# A minibinder against an SRPBCC family protein

The target is an SRPBCC family protein from Alteromonadaceae: MYDFTIQGLFNASLTQVYEAFIRPEIIIKWCAPGNLSVSQFHAQVQEGGSYQMVLQSPDGFQQTIVGTYQCIERHDSLSYTWRWEDTNDVSKVDISFSEKANGTTAISLSQRGFNSKNDMLQQQFSWMACLEKLSLVLKDDYHMVSESVKHIFAEEGTHIPA

The starting binder has 93 residues: PPFPYAFNFFQRLFEEMLKFAEEVLKKYNLNVDDPEDVRIIKRLAKEYVEEHFDELVGEELSEEEEEEEKRILARALKNLIIEVIKIDKKEKQ

Co-folded model of the target and the binder:
């Protein structure tokens, strides 16, 4: 079994970051990697409730993610099962949220239960791409340069060490 | 078929980036705990994405959308390289 954990830091409040994982109108802006988009998101956001997320390619082909919420503690944590609708390969997502200084929010996102290393790495890569989009969406909502975007430009600055 | 193409397209993007990450592992002796080596990884990821963007994405985007997507993919690839190196170190212990 393979798993991963991602640590993220967002220049947004705890409420803003937590609600971005719940509200469909925000989810559709960031929850698809690369040139995929979220064409539908339906959820009963309660413990035992189901969710369905439809990803769409530019060609119009679709794939559906389904799962069940296992734990919901508002502004603290979120956990749910995750699978492609057409498979039985179930994994579990666990996300914790914590308020940090200066109006920033940290997350710890884990996903567990992968049967292959490559499936785990692919999912981790997808999450990294999505979370970068989320950072941009949250920055645009508050008209501030996020620390992650500003940090990236600073490291890429005038001279890159070999 | 609606699902295989959407899944296969993103899977192919990932597979090309994984090949590059494995090439970086083999070509360089990098320590992911060393900030200087992490800067090298970030530079390699950015250069790869900039050079191969049209092949990787295959979609016409506005200039602004393209630059955003390049930054997103470069950061994701940086992380993938780091994870490949960490896994290799763990498997050799």
């Amino acid at each position: 079994m393979y798993d991963f954990t991602i640590q993220g830091l967002f220049n947004a409040s705890l409420t803003q970051v937590y609600e971005a994982f719940i509200r469909p109108e925000i989810i559709i802006k960031w929850c698809a990697p690369g040139n995929l988009s979220v064409s539908q998101f339906h959820a009963q956001v309660q413990e035992g409730g189901s969710y369905q997320m439809v990803l769409q390619s530019p060609d119009g082909f679709q794939q559906t993610i389904v799962g069940t919420y296992q734990c919901i503690e508002r502004h603290d944590s979120l956990s749910y099962t995750w699978r492609w609708e057409d498979t039985n390969d179930v994994s579990k997502v666990d996300i914790s949220f914590s308020e940090k200084a200066n109006g920033t929010t940290a997350i710890s996102l884990s996903q567990r239960g992968f049967n292959s290393k490559n499936d785990m790495l692919q999912q981790q890569f997808s999450w990294m791409a999505c979370l970068e989009k989320l950072s941009l969406v949250l920055k645009d909502d508050y008209h501030m340069v996020s620390e992650s975007v500003k940090h990236i430009f600073a490291e890429e600055g005038t001279h890159i060490p070999a | 078929p609606p699902f295989p193409y959407a899944f296969n397209f993103f899977q192919r993007l990932f597979e090309e980036m994984l090949k590059f990450a494995e090439e970086v592992l083999k070509k360089y002796n990098l320590n992911v705990d060393d900030p200087e080596d992490v800067r090298i990884i970030k530079r390699l990821a950015k250069e790869y994405v900039e050079e191969h963007f049209d092949e990787l994405v295959g979609e016409e985007l506005s200039e602004e959308e393209e630059e955003e997507e390049k930054r997103i993919l470069a950061r994701a690839l940086k992380n993938l390289i780091i994870e490949v190196i960490k896994i290799d170190k763990k498997e050799k212990q």

The site centres on a helical stretch of the target, from K117 to L136. Binder helix 3 lies along it, with salt bridges to target K117 and E132, while helix 1 brings F10, F14 and M17 against target F125. The binder's N-terminal loop reaches target strand residues F61 and Q63.

All structures and outcomes here are model predictions, not experimental findings. Each trial mutates the current lead, the best binder so far.

## Trial 1: E69L

E69, in helix 3, grazes target G34, N35 and K133. With leucine, the modelled interaction gets weaker. L69 finds no lasting partner and the binder moves, separating its F10 from target L36 and its L80 from target F125, which may explain the loss.

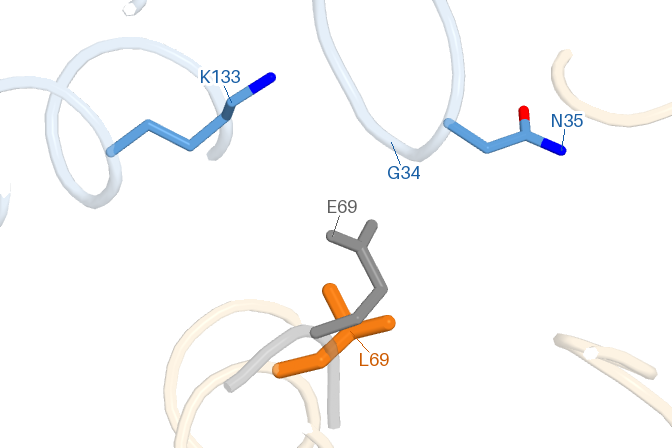
E69L beside target G34, N35 and K133, with the old side chain gray, the new one orange and target residues blue. Each close-up shows one of several predicted models, with close polar atoms joined by dashes; the text counts only contacts that most of the models share.

## Trial 2: P2M

P2, in the N-terminal loop, has no stable contact with the target. Methionine is predicted to be tolerated, without displacing the current lead. It is equally unengaged, and new contacts from binder P4 and F7 bring no evident benefit.

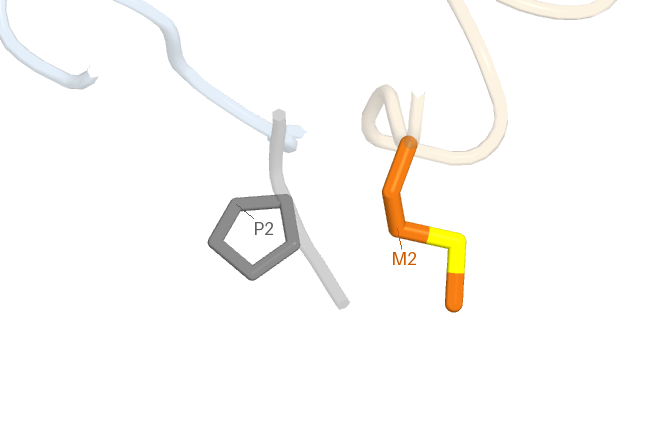
P2M, with the old binder overlaid on the new pose and no target residue near enough to draw.

## Trial 3: Y5F+L80I

Loop residue Y5 rests on target F61, and L80 in helix 3 on target L121 and F125. Predicted affinity decreases sharply. F5 only skims the strand, while I80 keeps both partners. Losing the hydroxyl or placing a β-branched residue in the helix could be responsible.

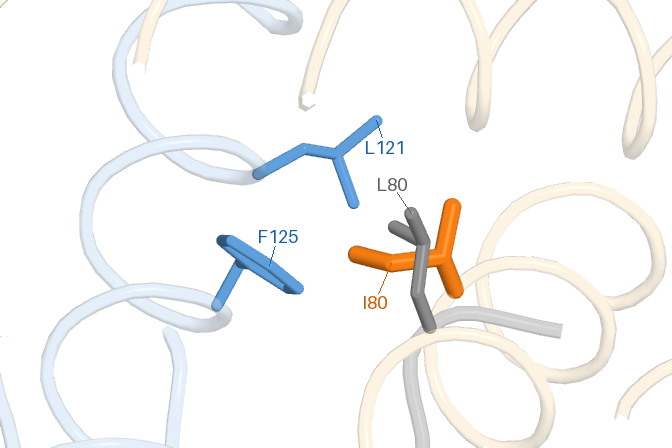
L80I beside target L121 and F125.

## Trial 4: F9P

F9, at the start of helix 1, lies against target N35. Proline is predicted to strengthen binding and enters the current lead. It meets target L36 and S57, and the repositioned binder gains a hydrogen bond from its N8 to target Q63. Proline often suits a helix's first turn, and its rigidity may settle this segment.

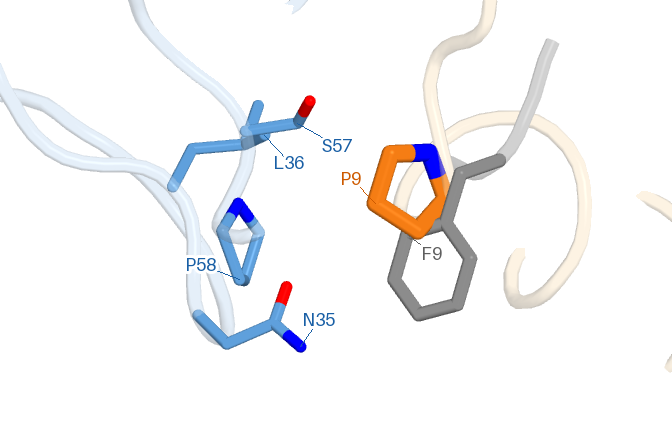
F9P among target N35, L36, S57 and P58.

## Trial 5: A76V

A76, in helix 3, touches target F125. Predicted affinity is about the same with valine, so alanine stays. V76 also reaches target M128, but binder I72 loses target A129, suggesting an even trade.

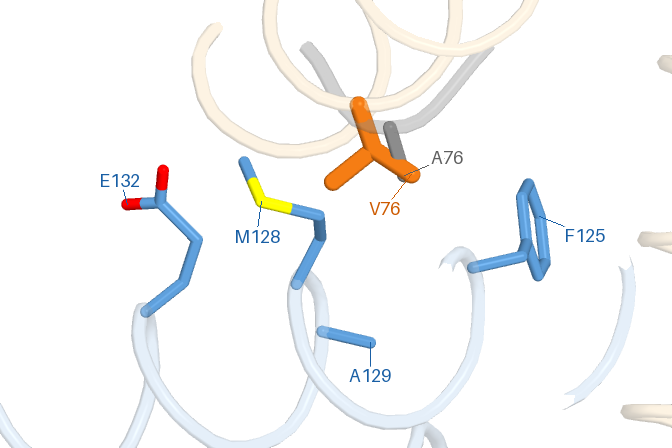
A76V near target F125, M128, A129 and E132.

## Trial 6: F14Y+L80I+E83D

F14 in helix 1 and L80 in helix 3 share target L121 and F125; F14 also meets target Q122, and E83 meets target Q124. The combination is predicted to be severely damaging. No reliable bound arrangement emerges, so contacts cannot explain the result. A hydroxyl added to a hydrophobic cluster is one possible cost.

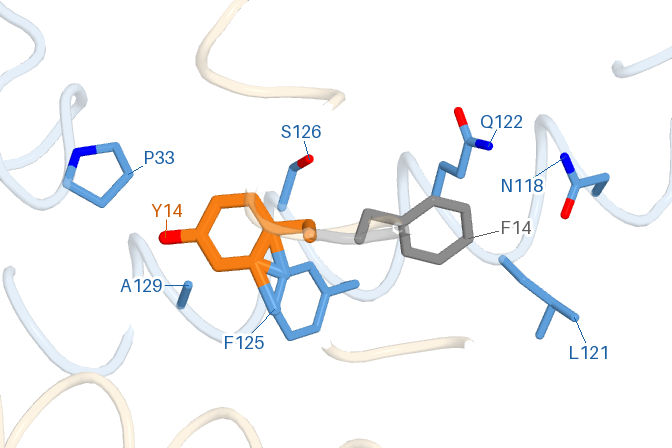
F14Y with nearby target residues, including L121, Q122 and F125.

## Trial 7: F10Y+A76M

F10 sits between target loop residues P33, G34 and L36 and target F125 and S126; A76 also touches F125. The modelled interaction holds steady, and neither mutation is kept. Y10 hydrogen-bonds to the backbone of target F125, and both new residues reach target A129. Losing the bond from binder N8 to target Q63 may offset these gains.

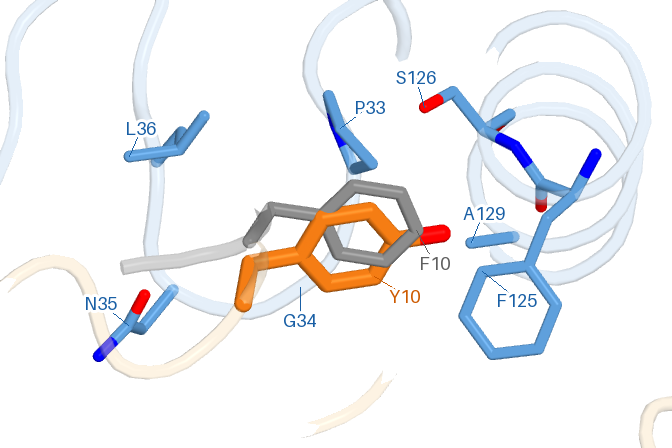
F10Y amid target residues including P33, G34, F125 and S126.

## Trial 8: P9Y+E59V+I87L

P9 contacts target L36 and S57, loop residue E59 contacts target N35, and I87 in helix 3 covers target K117 and L121. These mutations are predicted to weaken binding. L87 retains its partners and V59 meets target P58, but Y9 makes only glancing contact and binder N8 loses its hydrogen bond. Proline removal is a plausible cause, though not isolated.

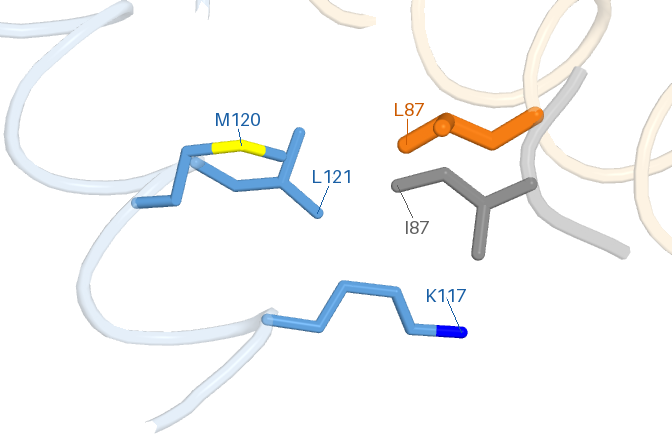
I87L beside target K117, M120 and L121.

## Trial 9: F10M+E68K+E91R

F10 spans the target's loop and helix. Toward opposite ends of helix 3, E68 touches target L136 and E91 pairs with target K117. Predicted affinity decreases. M10 retains only target P33 and F125, K68 still meets L136, and R91 loses the salt bridge. Reduced packing and the charge reversals may all contribute.

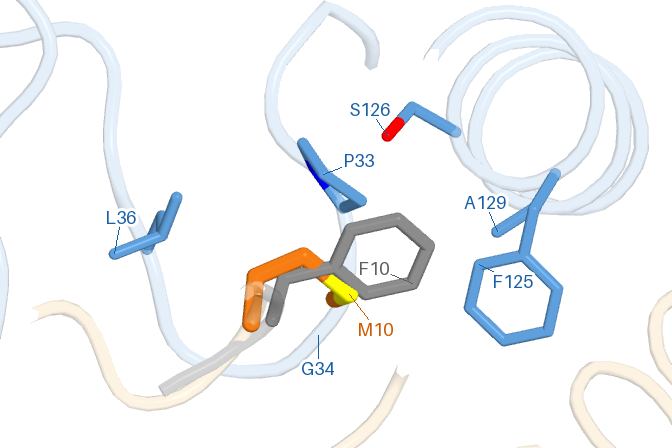
F10M amid target residues including P33, L36 and F125.

## Trial 10: L80I+I87M

L80 and I87 share target L121, and touch target F125 and K117 respectively. The modelled interaction gets much weaker. M87 adds target M120, but I80 loses L121. Every variant containing L80I has fared very poorly, suggesting that leucine's shape matters, although other mutations always accompany it.

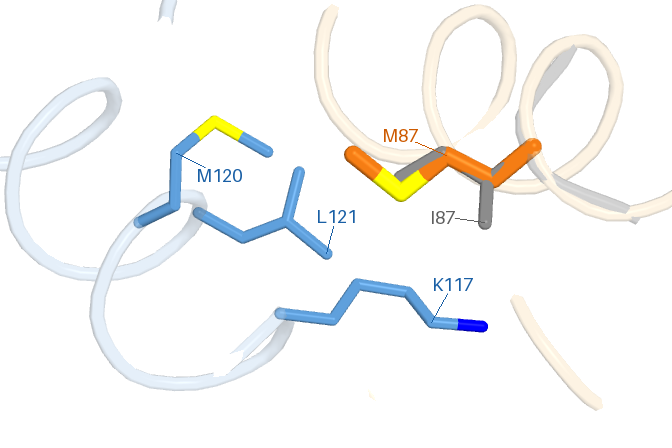
I87M near target K117, M120 and L121, with the old binder overlaid on the new pose.

## Trial 11: F7Y+E68D+R75G

Loop residue F7 rests on target F61; in helix 3, E68 touches target L136 and R75 forms a salt bridge with target E132. The set is predicted to be advantageous and joins the current lead. Yet Y7 has no persistent partner, D68 still meets L136, and G75 gives up the salt bridge, merely brushing target F153. The binder repositions, but these contacts do not explain the gain.

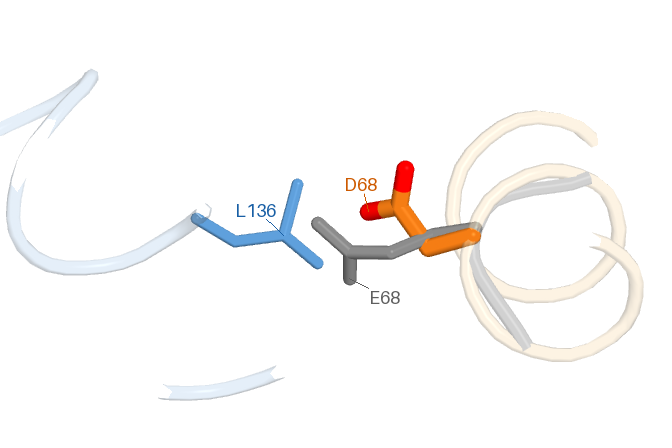
E68D beside target L136, with the old binder overlaid on the new pose.

## Trial 12: A6P+E50D

Loop residue A6 grazes target F61, while E50 in helix 2 has no regular target partner. Predicted affinity is essentially unchanged, and the current lead stands. Neither replacement engages the target, which probably accounts for this.

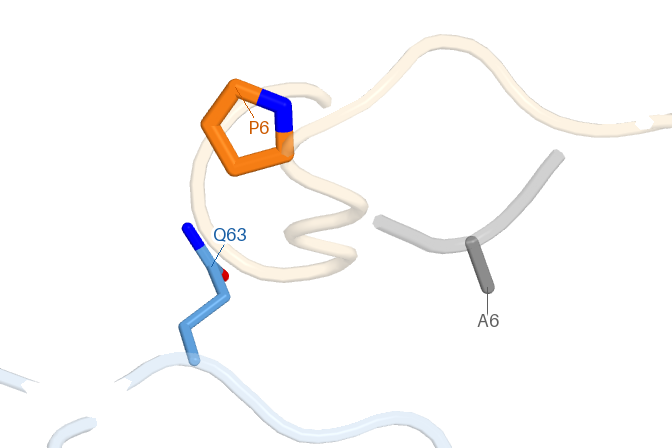
A6P near target Q63, with the old binder overlaid on the new pose.

## Trial 13: A6P+E59V+R71F

A6 skims target F61, E59 touches target N35, and R71 in helix 3 pairs with target E132 while resting on target V149. The combination is predicted to be tolerated but is not retained. P6 settles against F61 and F71 against target L136, while V59 nearly leaves N35. Gains and losses may cancel.

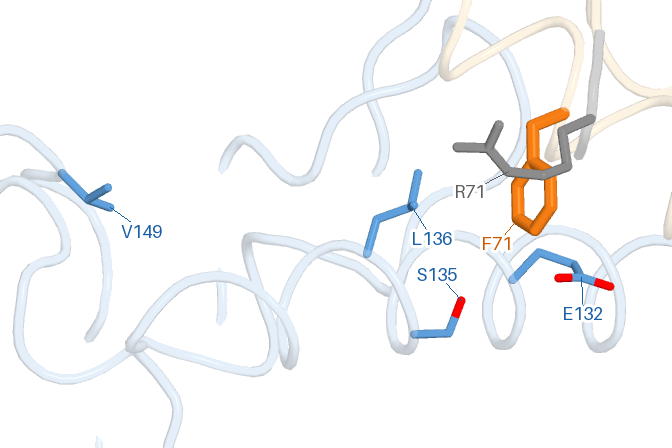
R71F near target E132, S135, L136 and V149.

## Trial 14: L13V+R71F

L13, in helix 1, makes no sustained target contact; R71 engages target E132 and V149. Predicted affinity increases, and both mutations enter the current lead. As the binder resettles, V13 reaches target F125, and F71 nestles among target E132, L136, S146, V149, K150 and H151. Broad aromatic packing may outweigh the lost salt bridge, but R71F brought no net gain in trial 13, so context appears to matter.

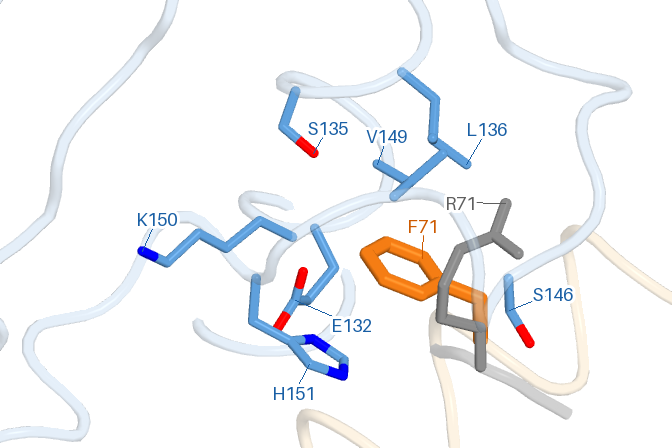
R71F among target residues including E132, L136, V149 and H151.

## Trial 15: P9N+L77I+K78H

P9 now rests on target F61. In helix 3, L77 grazes target F125 and K78 lacks a steady partner. The mutations are predicted to weaken binding greatly. N9 only brushes target N35, while I77 and H78 gain nothing, and binder N8, A76 and L80 all lose packing. As in trial 8, proline removal is the suspected but unproven cause.

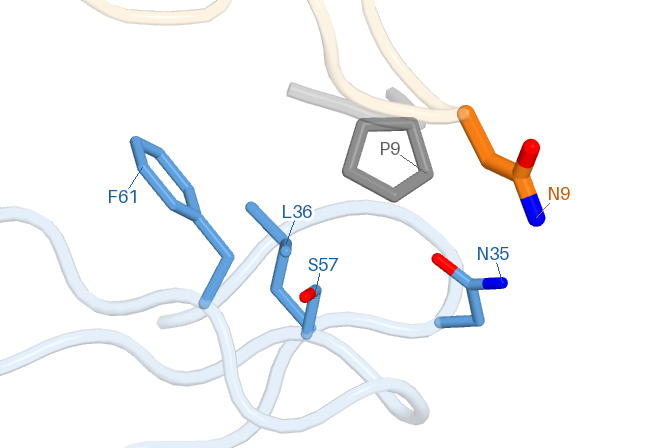
P9N near target N35, L36, S57 and F61.

## Trial 16: A6P+V32P

Loop residues A6 and V32 have no lasting target contacts in the current lead. The modelled interaction stays about as strong, and neither mutation is adopted. The prolines also remain unengaged, suggesting that stiffening these loops offers little.

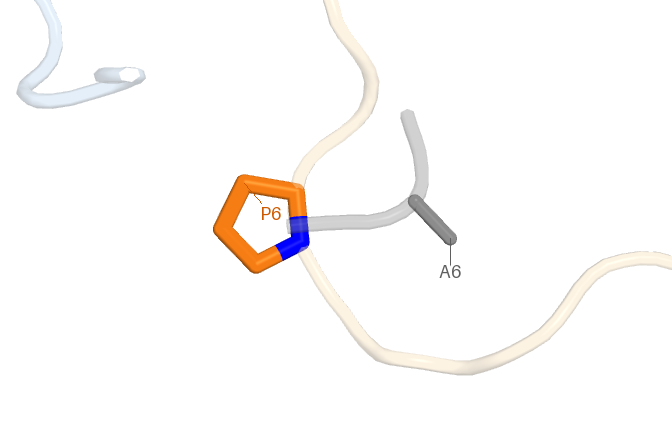
A6P, with the old binder overlaid on the new pose and no target residue near enough to draw.

## The resulting design: F7Y+F9P+L13V+E68D+R71F+R75G

The best design, from trial 14, has this sequence: PPFPYAYNPFQRVFEEMLKFAEEVLKKYNLNVDDPEDVRIIKRLAKEYVEEHFDELVGEELSEEEEEDEKFILAGALKNLIIEVIKIDKKEKQ

Its predicted binding is far stronger than the starting binder's, and its interface is confidently modelled. Binder D68 now hydrogen-bonds to the backbone of target H143 and M144.

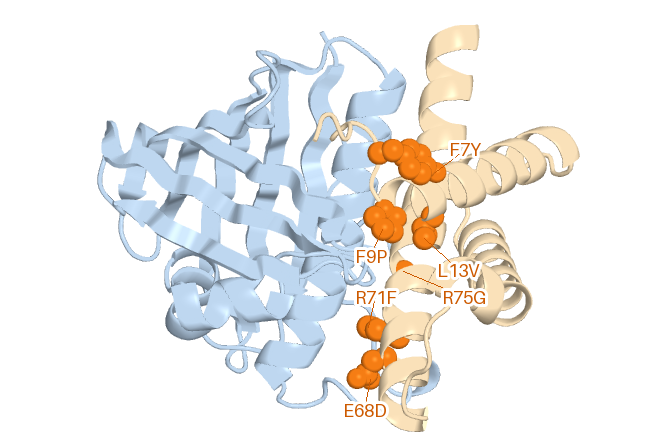
The final complex, with the target pale blue, the binder pale orange and mutated side chains as orange spheres.

## What this target wants from a binder

The predictions favor hydrophobic cover for the target's helix: binder F10, V13, F14, M17, A76 and L80 around target F125, with I87 on target L121 and I72 on target L136. Binder position 10 appears to suit an aromatic ring, while position 76 accepts larger nonpolar residues.

At the edges, they favor binder proline at 9 and, alongside V13, phenylalanine at 71. Polar binder residues complete the interface: N8 bonds to target Q63, N79 to target Q124, D68 to the target backbone, and acidic E91 to target K117. Salt bridges to target E132 appear dispensable.

The predictions disfavor E69L. On evidence from combined mutations only, they also argue against L80I, replacing P9, and pairing the loss of the F10 ring with charge reversals at binder positions 68 and 91.